The binder, a nanobody, covered a largely hydrophobic surface on the energy transducer TonB from Marinomonas, comprising an exposed β-strand and the helix and loops beside it.

Target sequence: MAHNKRYPRASRRRNEEGVVSLSFVAHADGSVSDVSITKSSGYKRLDNAVLDMIKRSVPLPVFTKGMVESELRINLPVSFKLSDYR

Starting nanobody: EVQLQASGGGFVQPGGSLRLSCAASGYTVSDYTIGWFRQAPGKEREFVSAISAGSSPRTYYADSVKGRFTISRDNSKNTVYLQMNSLRAEDTATYYCAPLGAVTGSGLGPPEEYWGQGTQVTVSS

Predicted complex (target, then binder):
């Protein structure tokens, strides 16, 4: 299974780090809607990387197992730290 | 660094109760959707329960635990709890807590690549 988060090369070169807070609605069929950044990392490049990540992650099959709801609001932190890449 | 630490597991008889704690450091638990997951030996990790962000959170439960488990959050302690009642042998597992759709590069779903240490719950007569 491939990682859907990609640390932008320009951000790594510029030592840009932070946490992006993402909000979206997950649907039982694995689609997502109402995607937004609720708290910026302070860097547009990192924020955009998170929006691209969610697009690549659809469909979300894990959220369709065992749940009875048709949709679920997810608020998720996405972290970018240079130490994770050594 | 953002961390969630699960604790409160133990050995209990069928029909007994335990309360698990998920203490956070590095971020405010009420800003995110926090989930409990469990994994028994030889089985896949499965969703147990979740509590949504905000001051008026929604709670979610897997069918297998609904009516027996209660998730709650204490913002003053930055901690999420899972009250487990009427425990059964099939509830035996290592329990983990994580933001739902954890930030490990795997995207959304169970946090396969990042996980604090789990806490063992063993239900046996």
């Amino acid at each position: 299974m491939a990682h859907n988060k990609r640390y932008p090369r320009a951000s790594r070169r510029r030592n840009e780090e932070g946490v992006v807070s993402l909000s979206f609605v997950a649907h039982a069929d694995g689609s997502v809607s109402d995607v937004s950044i609720t708290k910026s990392s302070g860097y547009k490049r990192l924020d955009n990387a998170v929006l691209d990540m969610i697009k690549r992650s659809v469909p979300l099959p894990v959220f369709t197992k065992g749940m009875v709801e048709s949709e679920l609001r997810i608020n998720l932190p996405v972290s970018f730290k240079l130490s994770d890449y050594r | 660094e953002v961390q969630l630490q699960a604790s409160g597991g133990g050995f209990v008889q069928p029909g007994g109760s335990l309360r698990l704690s998920c203490a956070a450091s590095g971020y405010t638990v009420s800003d995110y959707t926090i989930g409990w997951f469990r994994q028994a030996p030889g089985k896949e990790r499965e969703f147990v329960s979740a509590i949504s962000a905000g001051s008026s959170p929604r709670t979610y439960y897997a069918d297998s635990v609904k009516g027996r488990f209660t998730i709650s959050r204490d913002n003053s302690k930055n901690t999420v709890y899972l009250q487990m009642n009427s425990l059964r042998a099939e509830d035996t597992a290592t329990y983990y807590c994580a933001p739902l759709g954890a930030v490990t590069g795997s995207g959304l779903g169970p946090p396969e690549e990042y996980w604090g240490q789990g806490t063992q719950v063993t239900v046996s007569s």

Residues were numbered sequentially along each chain, not by an antibody scheme. Every structure and outcome here was a computational prediction, with no laboratory measurement behind it.

At the start, the binder's CDR1 residues Tyr32 and Thr33 lay along the target strand from Arg73 to Pro77. In CDR3, Pro99 and Leu100 met the same strand, while Leu108 reached the target's Phe24, Ile54 and Leu60.

## Mutant 1: G105P+P110G

In this binder, G105P+P110G boosted predicted binding and became the running best. Neither CDR3 position held a steady contact before or after, and the binder shifted, its Leu108 leaving the target's Phe24 and Leu60. The contacts did not explain the gain, though exchanging flexible glycine and rigid proline may have reshaped the loop.

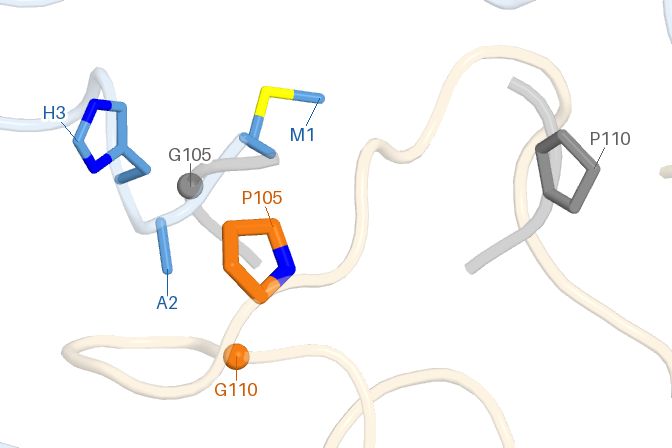
G105P+P110G near target Met1, Ala2 and His3, with the old binder laid onto the new pose (old side chains gray, new ones orange, target residues blue). In every panel, a dashed line is a polar contact in that particular model; the discussion ignores those that don't recur across predictions.

## Mutant 2: S52T+S106I

S52T+S106I, compared with the running best, was predicted to preserve affinity. Neither serine had made a steady contact. In a shifted pose, Thr52 in CDR2 grazed the target's Leu72 and Arg73, and Ile106 in CDR3 met its Leu60. The added hydrophobic contact brought no evident benefit, and the pair was not kept.

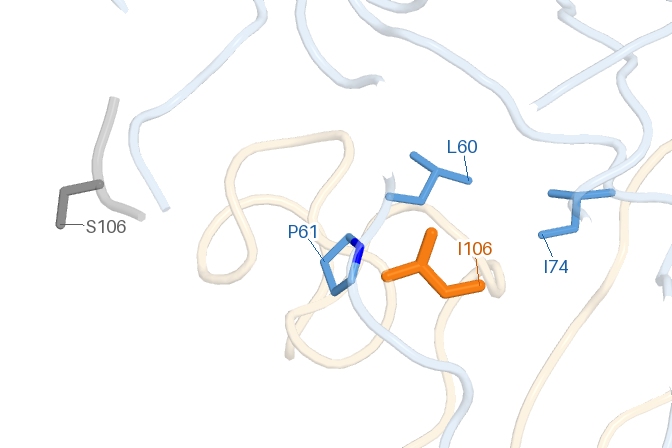
S106I near target Leu60, Pro61 and Ile74, with the old binder laid onto the new pose.

## Mutant 3: Y32F+P105V+S106T

Modeling suggested that, upon Y32F+P105V+S106T, the binder gained affinity, making this the running best. Phe32 kept tyrosine's packing but lost the hydrogen bond to the target's Ser21. As the pose shifted, the previously unengaged positions 105 and 106 came into play. Val105 nestled against the target's Phe24, Met53, Ile54 and Leu76 and made a backbone hydrogen bond to Asn4, while Thr106 paired its backbone with the target's Asn4 and Lys5 and touched Met53.

Unlike proline, valine has a backbone NH to donate, and its branched side chain suits a hydrophobic patch. This plausibly helped, although no mutation was tested alone.

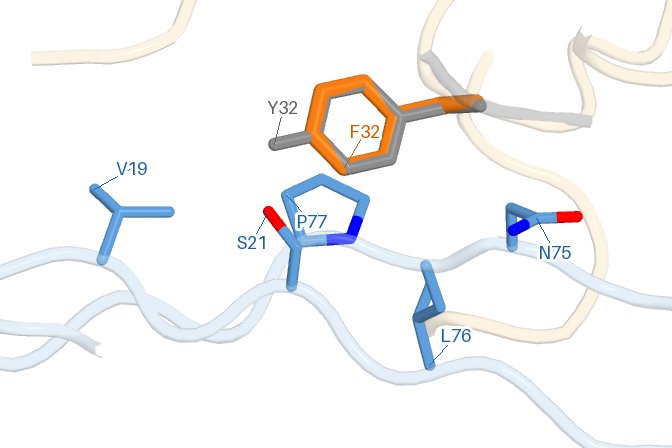
Y32F beside target Val19, Ser21, Asn75, Leu76 and Pro77.

## Mutant 4: F32Q+P99V

For F32Q+P99V, the predicted outcome was a large loss of affinity, with no reliable pose. The binder's Phe32 and Pro99 had both rested on the target's Pro77, and Phe32 also covered Ser21, Asn75 and Leu76. Polar, flexible glutamine may have replaced that flat ring poorly, or valine may have loosened the base of CDR3. Both were discarded.

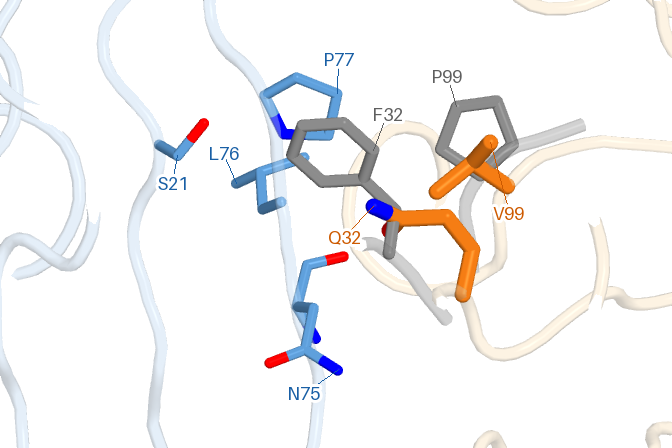
F32Q+P99V near target Ser21, Asn75, Leu76 and Pro77.

## Mutant 5: R58K+G107H+Y114L

R58K+G107H+Y114L probably impaired binding severely and was set aside. Arg58 in CDR2 had only brushed the target's Glu69, and Gly107 in CDR3 its N-terminus, while Tyr114 had no steady partner. None of the replacements held a contact, and the binder's Thr106 lost its backbone pairing with the target's Lys5. Histidine may have disfavored a turn that glycine allowed.

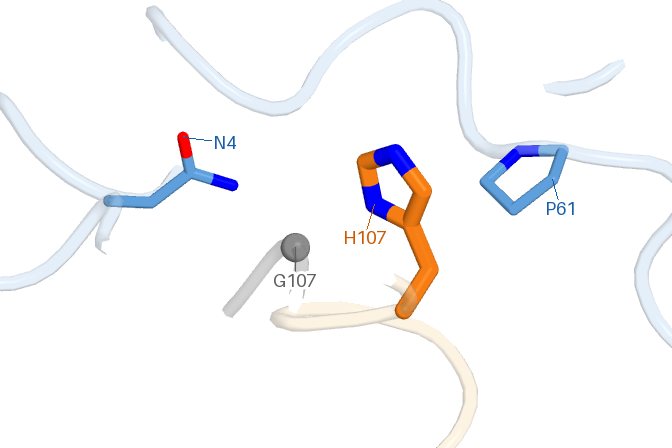
G107H near target Asn4 and Pro61, with the old binder laid onto the new pose.

## Mutant 6: F32Y+V105S+L108I

In this binder, F32Y+V105S+L108I sharply reduced predicted binding and was not retained. Ser105 gave up valine's hydrophobic packing and made only a backbone hydrogen bond to the target's His3. The pose changed, with position 108 moving from His3 to the target's Met53, Ser57 and Leu60, and Tyr32 keeping only Leu76 and Pro77. A small polar residue at 105 was a likely cause, since it could not cover the nonpolar patch as valine had.

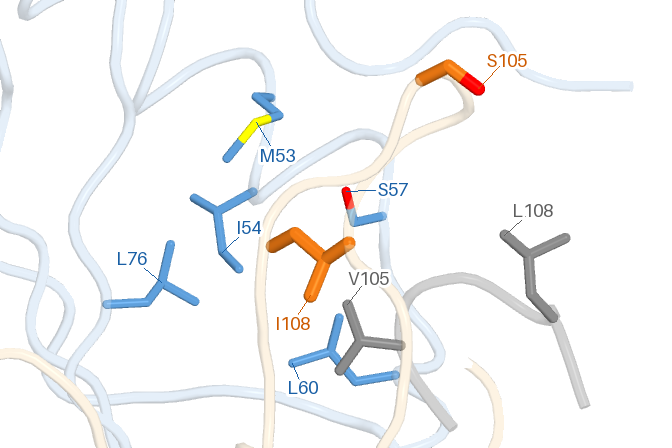
L108I+V105S near target Met53, Ile54, Ser57, Leu60 and Leu76, with the old binder laid onto the new pose.

## Mutant 7: R58Y+L100W+G107L

R58Y+L100W+G107L was predicted to reduce affinity greatly relative to the running best, which stood. No trustworthy pose emerged. The binder's Leu100 had fitted against the target's Phe63, Thr64 and Ile74, where tryptophan may have been too bulky. Arg58 and Gly107 had made only glancing contacts, but their replacements could also have contributed.

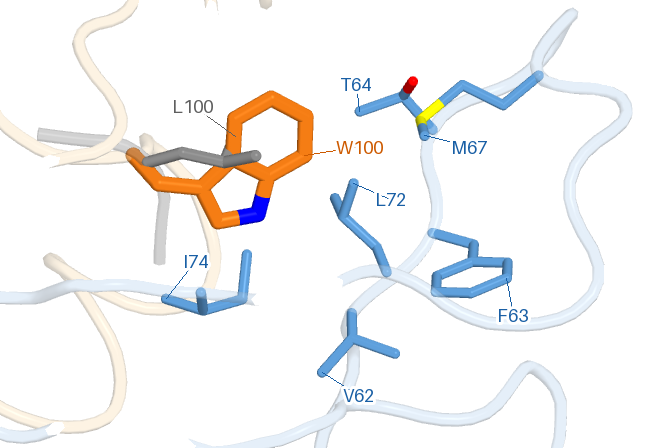
L100W among target Phe63, Thr64, Met67, Leu72 and Ile74.

## Mutant 8: G101E+V103F+T104V

Modeling suggested that G101E+V103F+T104V cost the binder much of its affinity, and this CDR3 mutant, left without a dependable pose, was dropped. Gly101 had skimmed the target's Phe63 and Leu76, Val103 had skimmed Met1, and Thr104 had leaned on Pro61 and Phe63. Glutamate may have forced a charge into tight, nonpolar surroundings.

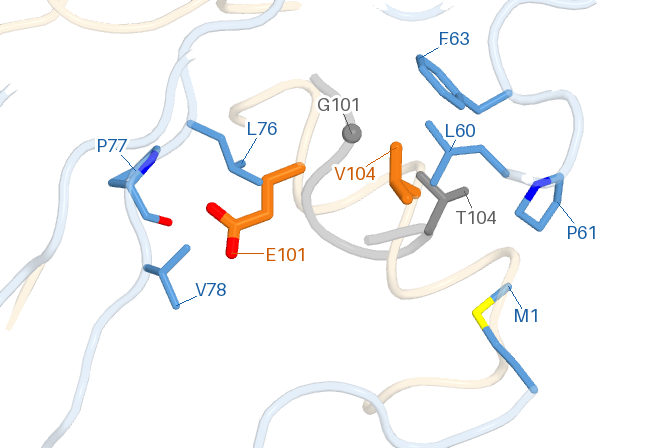
T104V+G101E near target Pro61, Phe63 and Leu76, with the mutant laid onto the earlier pose.

## Mutant 9: T33S+V105G

The prediction for T33S+V105G was a steep loss of affinity with no credible pose, so the running best stayed. Thr33 had hydrogen-bonded to the backbone of the target's Arg73 and Asn75 and packed against Ile74. Serine kept the hydroxyl but lacked the methyl group, while glycine removed the side chain that Val105 had set against the target's helix. Either loss of nonpolar surface could have mattered.

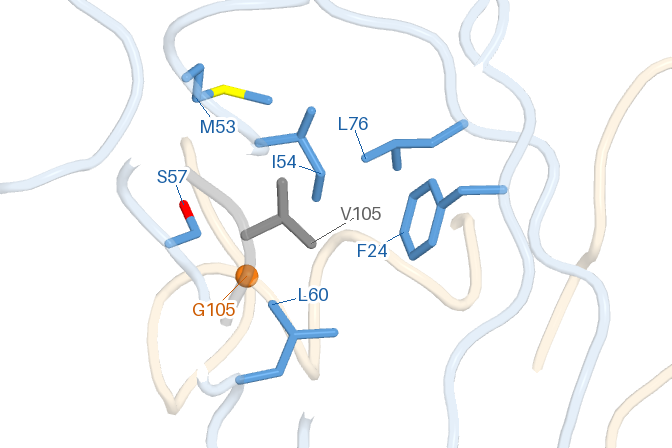
V105G near target Phe24, Met53, Ile54, Leu60 and Leu76.

## Mutant 10: A53E+P99L+L100D

A53E+P99L+L100D probably weakened binding drastically, and none of it was carried forward. The mutant could not be placed with confidence. Ala53 in CDR2 had touched the target's Asn75, Pro99 its Pro77, and Leu100 its Phe63, Thr64 and Ile74. Burying a carboxylate is costly, so Asp100 was a natural suspect, though not an isolated one.

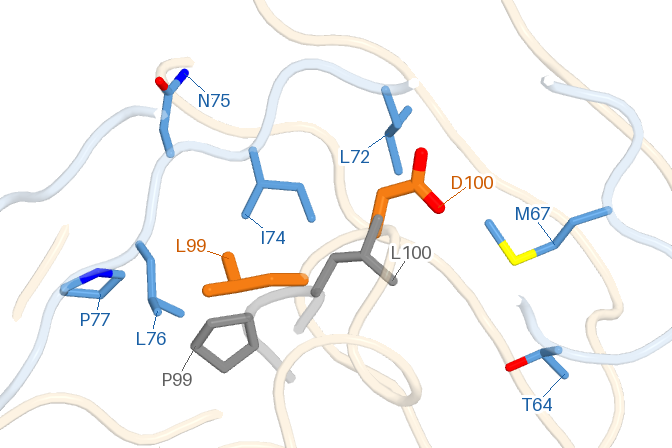
L100D+P99L near target Leu72, Ile74, Leu76 and Pro77.

## Mutant 11: F32Y+T106I+L108Y

In this binder, F32Y+T106I+L108Y strengthened predicted binding and became the running best. Tyr32 regained the hydrogen bond to the target's Ser21. Ile106 kept threonine's backbone pairing with the target's Asn4, though not with Lys5, and packed against Lys5, Met53, Leu76 and Val78. Where leucine had touched the target's His3, Tyr108 made a backbone hydrogen bond to it and rested on Met1.

Isoleucine's larger nonpolar surface apparently suited this site. It had brought no net gain in mutant 2, so its value may have depended on the surrounding loop.

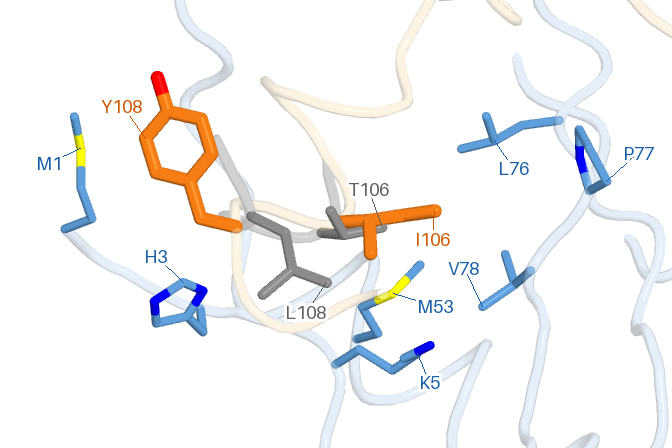
T106I+L108Y beside target Met1, His3, Lys5, Met53, Leu76 and Val78.

## Mutant 12: S52T+V105P

S52T+V105P, compared with the running best, was predicted to lower affinity greatly and was rejected. Thr52 again just grazed the target's Leu72 and Arg73. In a shifted pose, Pro105 touched only the target's Pro61, losing valine's hydrogen bond to Asn4 and its packing on Ile54, Leu60 and Leu76. The binder's Ile106 also left the target's Asn4, Lys5 and Met53. Proline had been acceptable before this segment engaged the target, but now seemed to disrupt it.

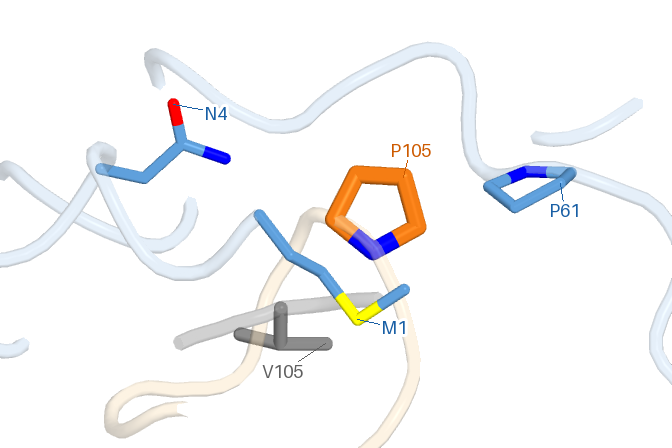
V105P near target Met1, Asn4 and Pro61, with the old binder laid onto the new pose.

## Mutant 13: V105G+Y108L+G109Y

Modeling suggested that, upon V105G+Y108L+G109Y, affinity fell steeply, leaving the running best in place. The pose moved, Gly105 merely brushed the target's Pro61, and Leu108 held no steady contact. Tyr109 reached the target's Met1 and Ala2, where glycine had only grazed His3, but the binder's Ile106 lost the target's Asn4, Lys5 and Val78. Once more, removing Val105 coincided with its neighbor slipping.

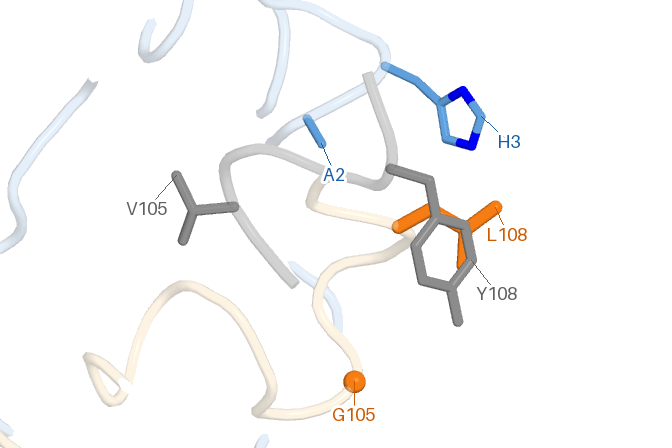
V105G+Y108L near target Ala2 and His3, with the old binder laid onto the new pose.

## Mutant 14: L100W+G109L

For L100W+G109L, the predicted outcome was a major loss of affinity, and neither mutation was kept. Trp100 lay against the target's Met67 and Leu72 instead of Phe63 and Ile74, suggesting that it did not fit leucine's site. Leu109 lost glycine's faint contact with the target's His3 and may also have strained the loop.

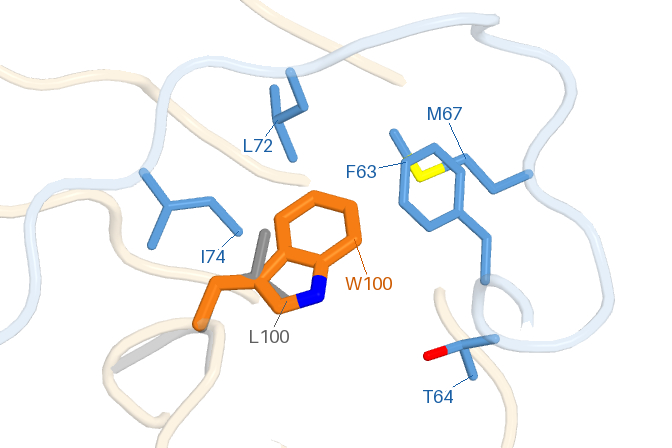
L100W among target Phe63, Met67, Leu72 and Ile74.

## Mutant 15: Y108L+E113Y

Y108L+E113Y probably made no real difference to binding, so the running best remained. Leu108 still touched the target's Met1, with a backbone hydrogen bond to Ala2 in place of His3. In CDR3, Tyr113 removed glutamate's charge from near the target's like-charged Asp84 and just reached Lys5. Unless the effects canceled, neither the ring at 108 nor that repulsion mattered much.

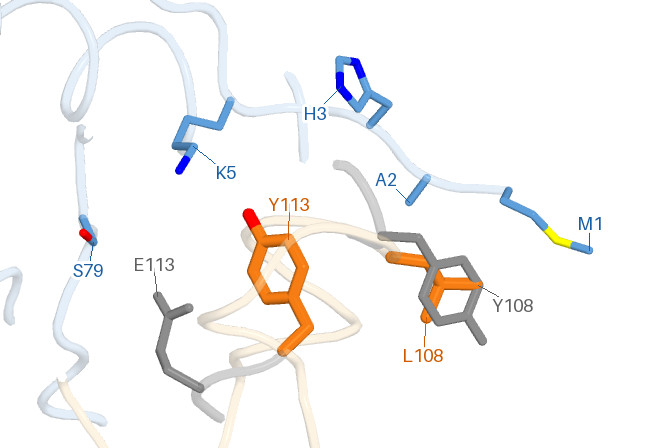
Y108L+E113Y near target Met1, Ala2, His3 and Lys5.

## Mutant 16: Y27H+G101N

In this binder, Y27H+G101N greatly reduced predicted binding, gave no reliable pose and was discarded. Tyr27 in CDR1 had no steady target contact, whereas Gly101 lay close to the target's Phe63 and Leu76. As with glutamate earlier, a polar side chain at 101 may have lacked room, though an effect on the shape of CDR1 remained possible.

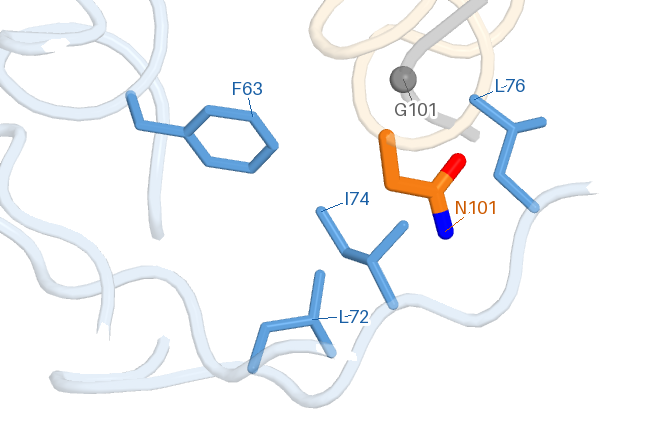
G101N near target Phe63, Leu72, Ile74 and Leu76.

## Mutant 17: Y32W+L100F+P111K

Y32W+L100F+P111K, compared with the running best, was predicted to reduce affinity and was not adopted. Trp32 kept tyrosine's packing without the hydrogen bond to the target's Ser21. Phe100 added the target's Thr64 and Leu72 to leucine's partners, while Lys111 in CDR3 lost proline's contact with the target's Asp84 and formed no salt bridge. The larger rings may have fitted less well, or the loop may have needed proline's stiffness.

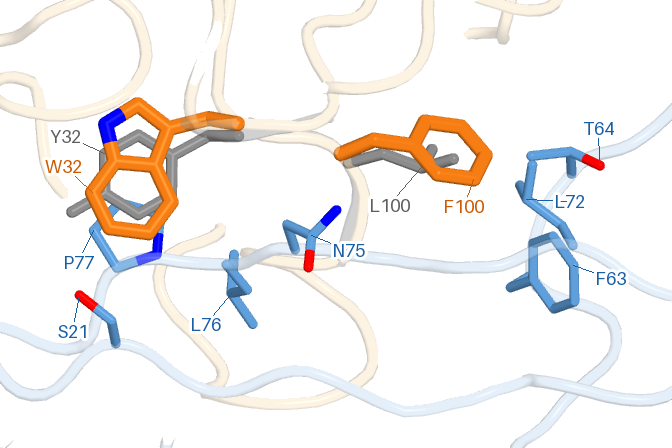
Y32W+L100F near target Ser21, Phe63, Leu72, Asn75 and Pro77.

## What the predictions favored

Mutant 11 was the best overall, differing from the start by G105V+S106I+L108Y+P110G. Its predicted binding was far better than the starting design's, and its interface was modeled with moderate confidence.

Final nanobody: EVQLQASGGGFVQPGGSLRLSCAASGYTVSDYTIGWFRQAPGKEREFVSAISAGSSPRTYYADSVKGRFTISRDNSKNTVYLQMNSLRAEDTATYYCAPLGAVTVIGYGGPEEYWGQGTQVTVSS

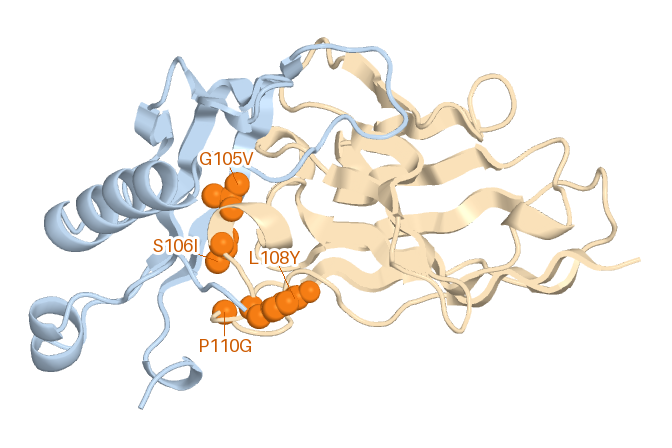
The final complex, with the target pale blue, the binder pale orange and side chains that differ from the start as orange spheres.

Along the target's strand, the predictions favored tyrosine or phenylalanine at binder position 32, Thr33 for hydrogen bonds to the target backbone, Pro99 against the target's Pro77, and a medium-sized aliphatic Leu100 between its Phe63 and Ile74. Farther along CDR3, they favored the branched hydrophobic pair Val105 and Ile106, with side chains on the patch around the target's Met53, Ile54 and Leu76 and backbones bonded to its Asn4. Position 108 accepted tyrosine or leucine.

Since mutations always came in groups, the warnings were inferences. The predictions argued against glutamine at 32, charged or aromatic residues at 100, serine, glycine or proline in place of Val105, and side chains added at the binder's Gly101, Gly107 or Gly109.